# Mutating an antibody Fv against a Vibrionales diguanylate cyclase

The target is a diguanylate cyclase from Vibrionales, possibly a single domain of it: MKDQSKQDELTGLYNRKKFDAIKLKEFELIYFDLDGLKKVNDRKGHKVGDLMIVRFSQALSQTVVEDEMVFRVGGDEFVATAQLGRGGDFVSQVSNLLHGENISFSYGIEVTNQDNFQQALEESDKAMYAMKQARSSVAADV

The starting Fv, numbered sequentially along each chain: VH: QVQLQQSGAELMKPGASVKISCKATGYDDIDNVVEWVKQRPGHGLEWIGEIRIDDGTTHYNEKFKGKATFTADKSSNTAYMQLSSLTSEDSAVYYCARINEFDVGEIDYWGQGTSVTVSS VL: DIKMTQSPSSMYASLGERVTITCKASQDLENYLNWFQQKPGKSPKTLIYRASNLLDGVPSRFSGSGSGQDYSLTISSLEYEDMGIYYCLQGDEFPFTFGSGTKLEIK

In silico complex, binder last:
Amino acid sequence: MKDQSKQDELTGLYNRKKFDAIKLKEFELIYFDLDGLKKVNDRKGHKVGDLMIVRFSQALSQTVVEDEMVFRVGGDEFVATAQLGRGGDFVSQVSNLLHGENISFSYGIEVTNQDNFQQALEESDKAMYAMKQARSSVAADV
Amino acid sequence: QVQLQQSGAELMKPGASVKISCKATGYDDIDNVVEWVKQRPGHGLEWIGEIRIDDGTTHYNEKFKGKATFTADKSSNTAYMQLSSLTSEDSAVYYCARINEFDVGEIDYWGQGTSVTVSS
Amino acid sequence: DIKMTQSPSSMYASLGERVTITCKASQDLENYLNWFQQKPGKSPKTLIYRASNLLDGVPSRFSGSGSGQDYSLTISSLEYEDMGIYYCLQGDEFPFTFGSGTKLEIK
Repeated sequence: MKDQSKQDELTGLYNRKKFDAIKLKEFELIYFDLDGLKKVNDRKGHKVGDLMIVRFSQALSQTVVEDEMVFRVGGDEFVATAQLGRGGDFVSQVSNLLHGENISFSYGIEVTNQDNFQQALEESDKAMYAMKQARSSVAADV
Repeated sequence: QVQLQQSGAELMKPGASVKISCKATGYDDIDNVVEWVKQRPGHGLEWIGEIRIDDGTTHYNEKFKGKATFTADKSSNTAYMQLSSLTSEDSAVYYCARINEFDVGEIDYWGQGTSVTVSS
Repeated sequence: DIKMTQSPSSMYASLGERVTITCKASQDLENYLNWFQQKPGKSPKTLIYRASNLLDGVPSRFSGSGSGQDYSLTISSLEYEDMGIYYCLQGDEFPFTFGSGTKLEIK
């Protein structure tokens, strides 16, 4: 009962309430925004949109190792607390798991701790937004 | 692997109707949306509309309402387009194409095309 | 309807040259833009989906970029097999609309 208040019913991931209560030393905060969910919901319906969310959540859960945690903190917003140095590899593995389903996402990575996580959320969000802009341009350079 | 197999070429008289099929194979998607596209000789591409095979939901380009009618057979994963009251302007290659399960408006695979020729 | 202005309508380029083709939309597409290649007598082949994502099996010399109303397809080093007609398609809003095409020829 009490633990269910800290889990997202659709995905089984931890929710915002659990995220706000974590106690961690240093970690890499990864903020994810699932691309195109609103338009999928609007055009294909919430059943397809919910499946998209579940598939993304499964990719996050499959990537987690040891004490890493993943959270759904909004409709299309997710957070991971990755081990230091794993942020890039974490994202790459999630991308690989989703490649065959054409599910894409934007992300930002910031090193932080329990005391600084609010600022890290802001920096991760800025990095994610910059990644959206740069991803549209940078794919042309690779 | 994903494949879209279209029915063969059609030679038709003005005023007739023709039905083109598009069978999708090689995937396990719970949602399959088929796009229909027209290409006239020396012209570009025109979107006719789409049909969601699972529930029959359609969206038509207003230009083709009354000309094109979409149907689908979920059990065979086949989409159909019927063109009615054929004129010489309907002579074209017609493609079906697929939108990925978790995408909207983003075609990933194309059928081989079906040539329709309308002659007097 | 969203108007797609594709340029150039045709071009010549040399092997190994960097080639850029553009599409401008009459409104923000939120990156719902595809790029296709069509060779004579063949069906179109998708290269890029959602503005910048390369479809499996498409050579890495192809890339897509842009956002909002302005999008580009780039071939980093032109190869002989890249000759054909290139189209963009917006999938943001019904009716979906194509660019008029760019015919790419090698000198």

Every structure and outcome here comes from a computational prediction, and none has been measured in an assay.

## Heavy-chain F102W and D103M

Heavy-chain F102W with D103M is predicted to be highly unfavorable for binding. In the starting design, Phe102 of CDR-H3 nestles among target Val48, Leu51, Met52, Arg55, Glu101 and Ile103, while Asp103 makes a backbone hydrogen bond to target Lys44. The mutant cannot be placed reliably. Tryptophan may be too bulky for this largely hydrophobic patch, though methionine could share the blame.

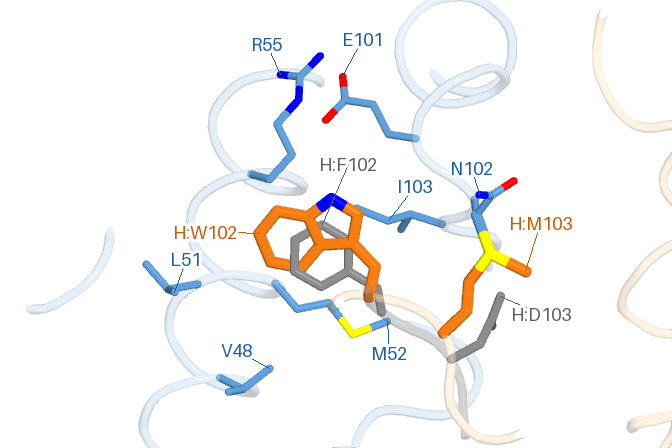
Heavy-chain F102W and D103M near target Val48, Leu51, Met52 and Ile103, with old side chains gray, new ones orange and target residues blue. In every panel, a dashed line is a polar contact in that particular model; a bond that most other predictions lack is treated as absent in the text.

## Heavy-chain N100K and light-chain F94L

Relative to the incumbent, still the starting design, N100K with F94L seems to disfavor complex formation. Heavy-chain Asn100 touches target Asn102 and hydrogen-bonds through its backbone to Lys44; light-chain Phe94 rests against target Arg43. The mutant's binding mode is uncertain, but an added positive charge may be unwelcome at a site rich in lysine and arginine.

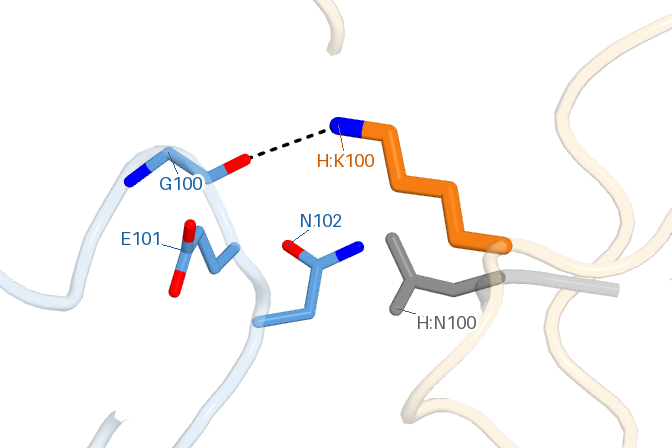
Heavy-chain N100K beside target Gly100, Glu101 and Asn102.

## Heavy-chain N100Q and light-chain N53E

My guess is that N100Q with N53E leaves binding about unchanged. Heavy-chain Gln100 holds none of asparagine's contacts steadily, and light-chain Glu53 only grazes target Asn102. The Fv shifts, costing heavy-chain Asp31 its contact with target Val48 and Arg52 its hydrogen bond to the Lys44 backbone. The contacts don't explain why these losses are tolerated. The incumbent stays.

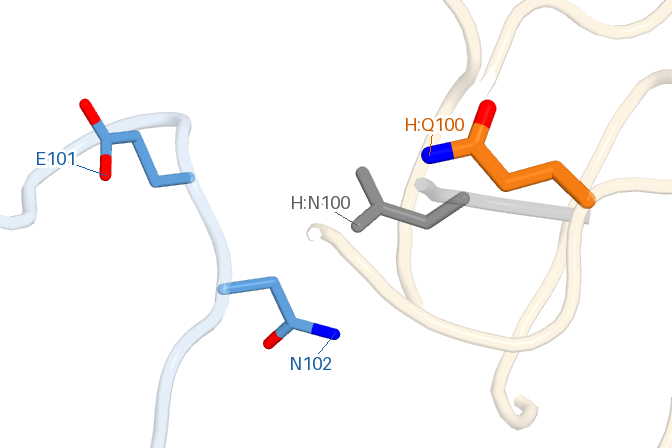
Heavy-chain N100Q beside target Glu101 and Asn102.

## Heavy-chain R52Y and N100A

The heavy-chain R52Y, N100A mutant is predicted to bind far less tightly than the incumbent, with no dependable placement. Arg52 in CDR-H2 lies against target Lys44 and hydrogen-bonds to its backbone, which tyrosine may be unable to reproduce. Alanine also shortens a second residue that engages Lys44.

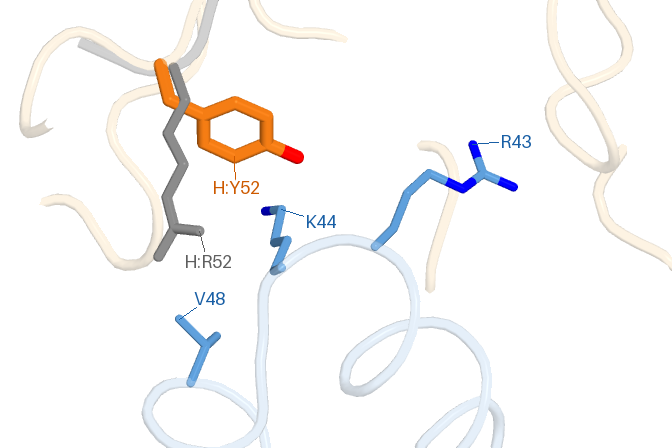
Heavy-chain R52Y, laid onto the earlier design's pose, near target Arg43, Lys44 and Val48.

## Heavy-chain D103N and V104I

For heavy-chain D103N with V104I, the prediction is unfavorable. Val104 fits against target Lys39, Val40, Arg43 and Lys44, and the mutant finds no clear arrangement there. Isoleucine's extra carbon might crowd the helix, or losing Asp103's charge might matter; this pair cannot separate the two.

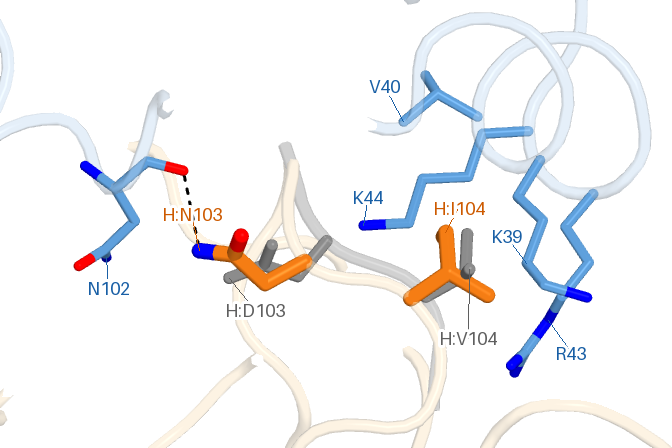
Heavy-chain V104I and D103N with target Lys39, Val40, Arg43, Lys44 and Asn102.

## Heavy-chain R52G and V104S

Compared with the incumbent, heavy-chain R52G with V104S seems to strongly disfavor the complex, leaving its geometry unresolved. Glycine removes the arginine that reaches target Lys44, and serine puts a small polar group where valine meets Val40 and the greasy stems of basic side chains. Either loss could be costly.

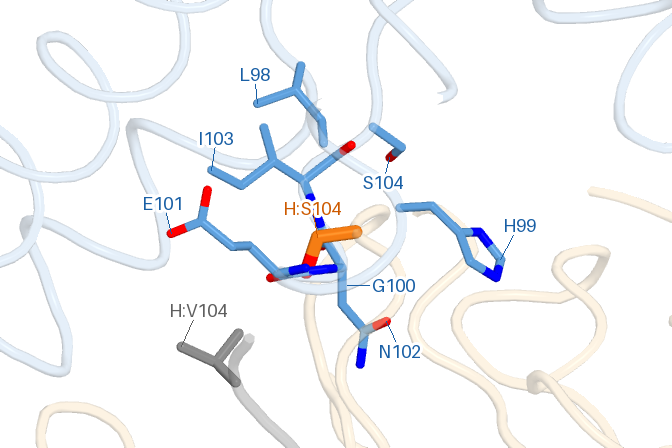
Heavy-chain V104S, laid onto the earlier design's pose, with target residues Leu98 through Ser104.

## Heavy-chain D31N and light-chain D56L

I expect D31N with D56L to weaken binding. Heavy-chain Asp31 forms a salt bridge with target Lys44, and light-chain Asp56 hydrogen-bonds to target His99. The mutant has no trustworthy docking, but neutral asparagine cannot form a salt bridge and leucine's side chain cannot hydrogen-bond.

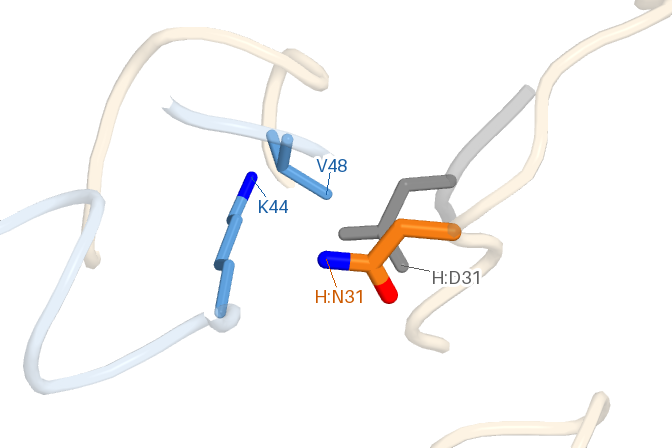
Heavy-chain D31N near target Lys44 and Val48.

## Heavy-chain E101V and V104P

With heavy-chain E101V and V104P, the modelled complex is tighter, and this mutant becomes the incumbent. Val101 keeps glutamate's backbone hydrogen bond to target Lys44. Pro104 retains valine's packing partners and adds a backbone hydrogen bond to target Arg43, although Asp103 loses its bond to Lys44. Proline may steady the loop in a useful shape, but the credit belongs to the pair.

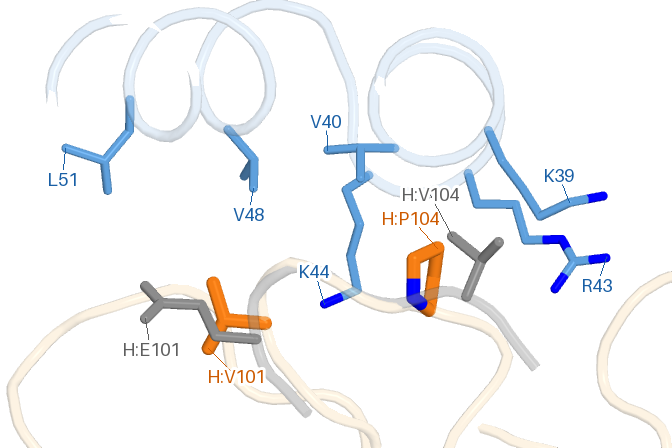
Heavy-chain V104P and E101V with target Lys39, Val40, Arg43, Lys44, Val48 and Leu51.

## Heavy-chain E106H and light-chain L55V

E106H with L55V comes out as favorable in the prediction, and both are carried forward. Heavy-chain His106 brushes target Asn102, where glutamate had no lasting contact, while light-chain Val55 gives up leucine's faint touch on that same residue. So small an exchange doesn't account for the gain.

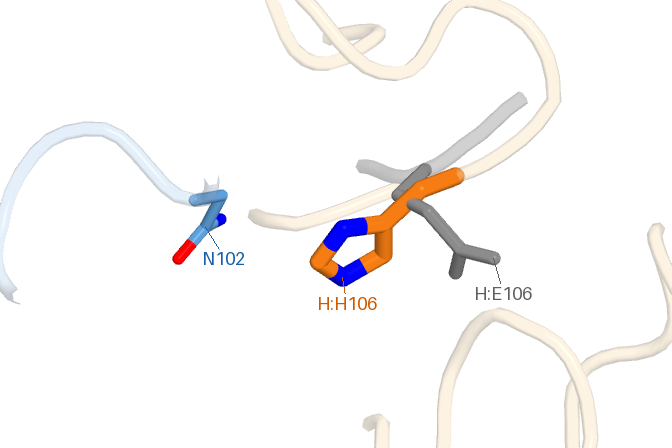
Heavy-chain E106H beside target Asn102.

## Light-chain D56Q and F94E

Against the new incumbent, light-chain D56Q with F94E appears to disfavor binding. Gln56 still engages target His99, now by packing and a backbone hydrogen bond, and Glu94 only skims target Arg43, as phenylalanine did. The damage may lie in the heavy chain, where Val101 and Pro104 lose their backbone bonds and Val33 parts from target Lys44.

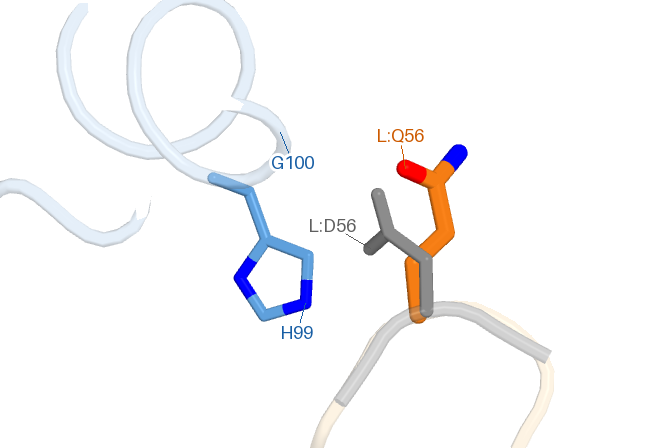
Light-chain D56Q near target His99 and Gly100, with the old binder laid onto the new pose.

## Heavy-chain F102G and light-chain Y49M

My guess is that F102G with Y49M greatly weakens binding. Glycine strips away the heavy-chain ring that fills the target's hydrophobic patch, and methionine replaces a light-chain framework tyrosine lying against target Asn102. No convincing complex emerges. The emptied patch is the likelier cause, though it is not tested alone.

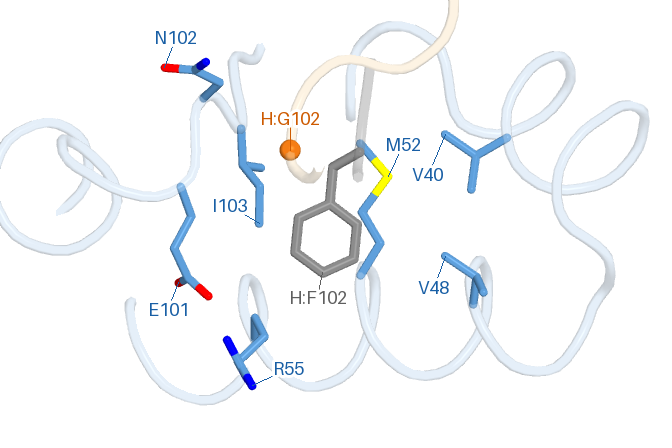
Heavy-chain F102G, laid onto the earlier design's pose, near target Val48, Met52, Arg55 and Ile103.

## Heavy-chain V101A and light-chain D56F

The V101A, D56F mutant is computed to bind less tightly than the incumbent. Heavy-chain Ala101 trades the backbone bond to target Lys44 for glancing contacts, and heavy-chain Val33 loses Lys44 too. Light-chain Phe56 lies against target His99 and makes a backbone bond with it. Valine's branched side chain may help position the backbone, which would explain why a smaller residue loses that Lys44 bond.

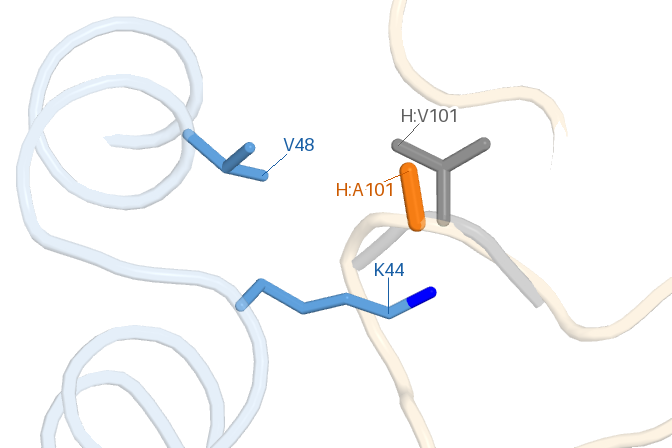
Heavy-chain V101A near target Lys44 and Val48.

## Heavy-chain D29F and light-chain G91L

D29F with G91L has essentially no predicted effect, so neither is kept. Heavy-chain position 29 stays off the interface, and light-chain Leu91 preserves glycine's backbone bond to target Arg43. Other changes may cancel out: heavy-chain Asn100 and His106 gain hydrogen bonds to target Asn102 and Ile99 meets Lys44, while Ile30 leaves Leu51 and Pro104 leaves Lys44.

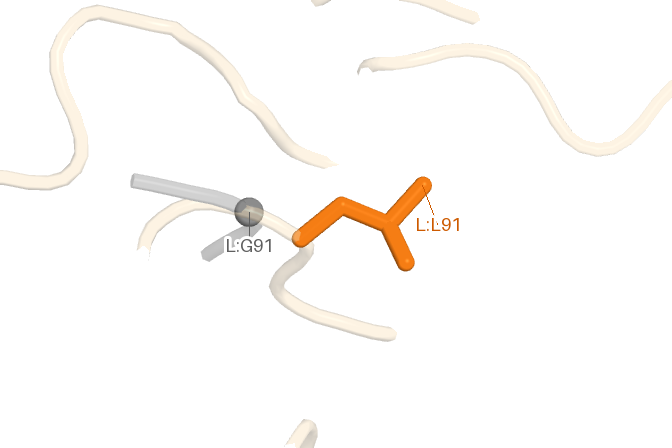
Light-chain G91L, with no target residue close enough to be drawn.

## Light-chain N53Y and D56N

Light-chain N53Y with D56N seems to leave complex formation unaffected, and the incumbent stands. Tyr53 reaches target Ser104 and hydrogen-bonds to Arg135, where asparagine made no steady contact. Asn56 touches target His99 but lacks aspartate's hydrogen bond, so gain and loss may balance.

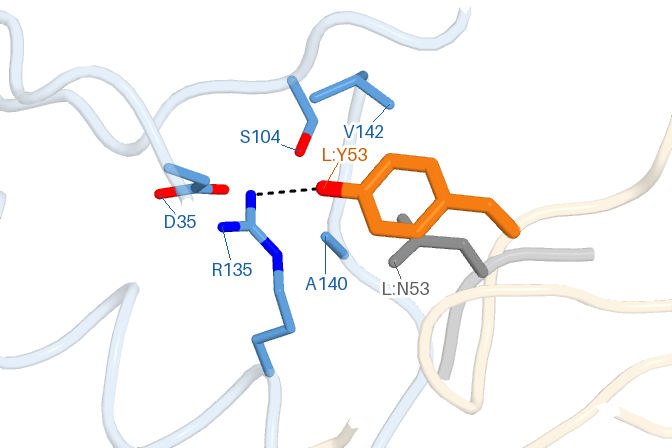
Light-chain N53Y near target Asp35, Ser104 and Arg135.

## Heavy-chain D103N and light-chain V55L

I expect D103N with V55L to strengthen binding, and both are kept. Heavy-chain Asn103 hydrogen-bonds to the backbone of target Asn102, whereas aspartate had no stable partner. The restored light-chain Leu55 lightly touches target His99 and Asn102. The gain comes despite heavy-chain Pro104 losing its bond to target Arg43, and heavy-chain Val33 and light-chain Phe96 losing packing.

Unlike aspartate, asparagine can donate a hydrogen bond, which may be the advantage. D103N fared worse alongside V104I, so its value probably depends on its neighbors.

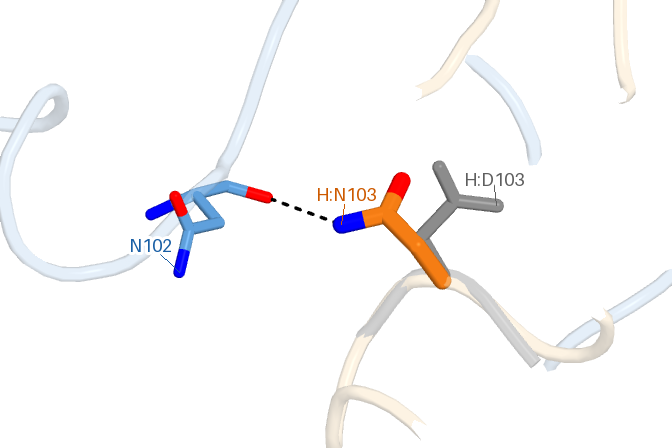
Heavy-chain D103N beside target Asn102.

## The final design

The best design carries heavy-chain E101V, D103N, V104P and E106H with the original light chain. It has a confidently modelled interface and is predicted to bind far better than the start.

Its sequence: VH: QVQLQQSGAELMKPGASVKISCKATGYDDIDNVVEWVKQRPGHGLEWIGEIRIDDGTTHYNEKFKGKATFTADKSSNTAYMQLSSLTSEDSAVYYCARINVFNPGHIDYWGQGTSVTVSS VL: DIKMTQSPSSMYASLGERVTITCKASQDLENYLNWFQQKPGKSPKTLIYRASNLLDGVPSRFSGSGSGQDYSLTISSLEYEDMGIYYCLQGDEFPFTFGSGTKLEIK

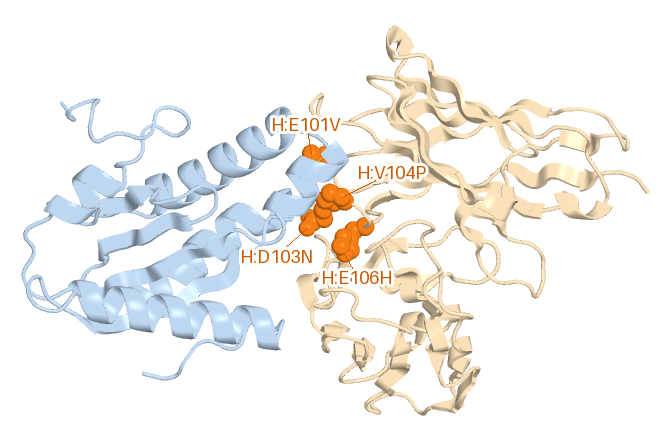
The whole final complex, target pale blue and binder pale orange, with side chains that differ from the start as orange spheres.

## What this target wants

Because the mutations came in pairs, each preference is an inference. The predictions favor a CDR-H3 with phenylalanine at heavy-chain 102 against target Val48, Leu51, Met52 and Ile103, and compact proline at 104 against Lys39, Val40, Arg43 and Lys44. They also favor valine at 101 and, in that setting, a hydrogen-bonding asparagine at 103.

Target Lys44 is the hub, held by heavy-chain Asp31, Arg52 and the backbone at 100 and 101. On the light chain, Asp92 pairs with target Lys39, the backbone at 91 and 92 engages Arg43, and Tyr49 and Asp56 cover Asn102 and His99.

The predictions argue against making heavy-chain 102 much larger or smaller, replacing Arg52, neutralizing Asp31, or putting lysine at 100, alanine at 101, or serine or isoleucine at 104. No mutant that replaces light-chain Asp56 comes out ahead, and extra contacts at the rim do not guarantee a better predicted complex.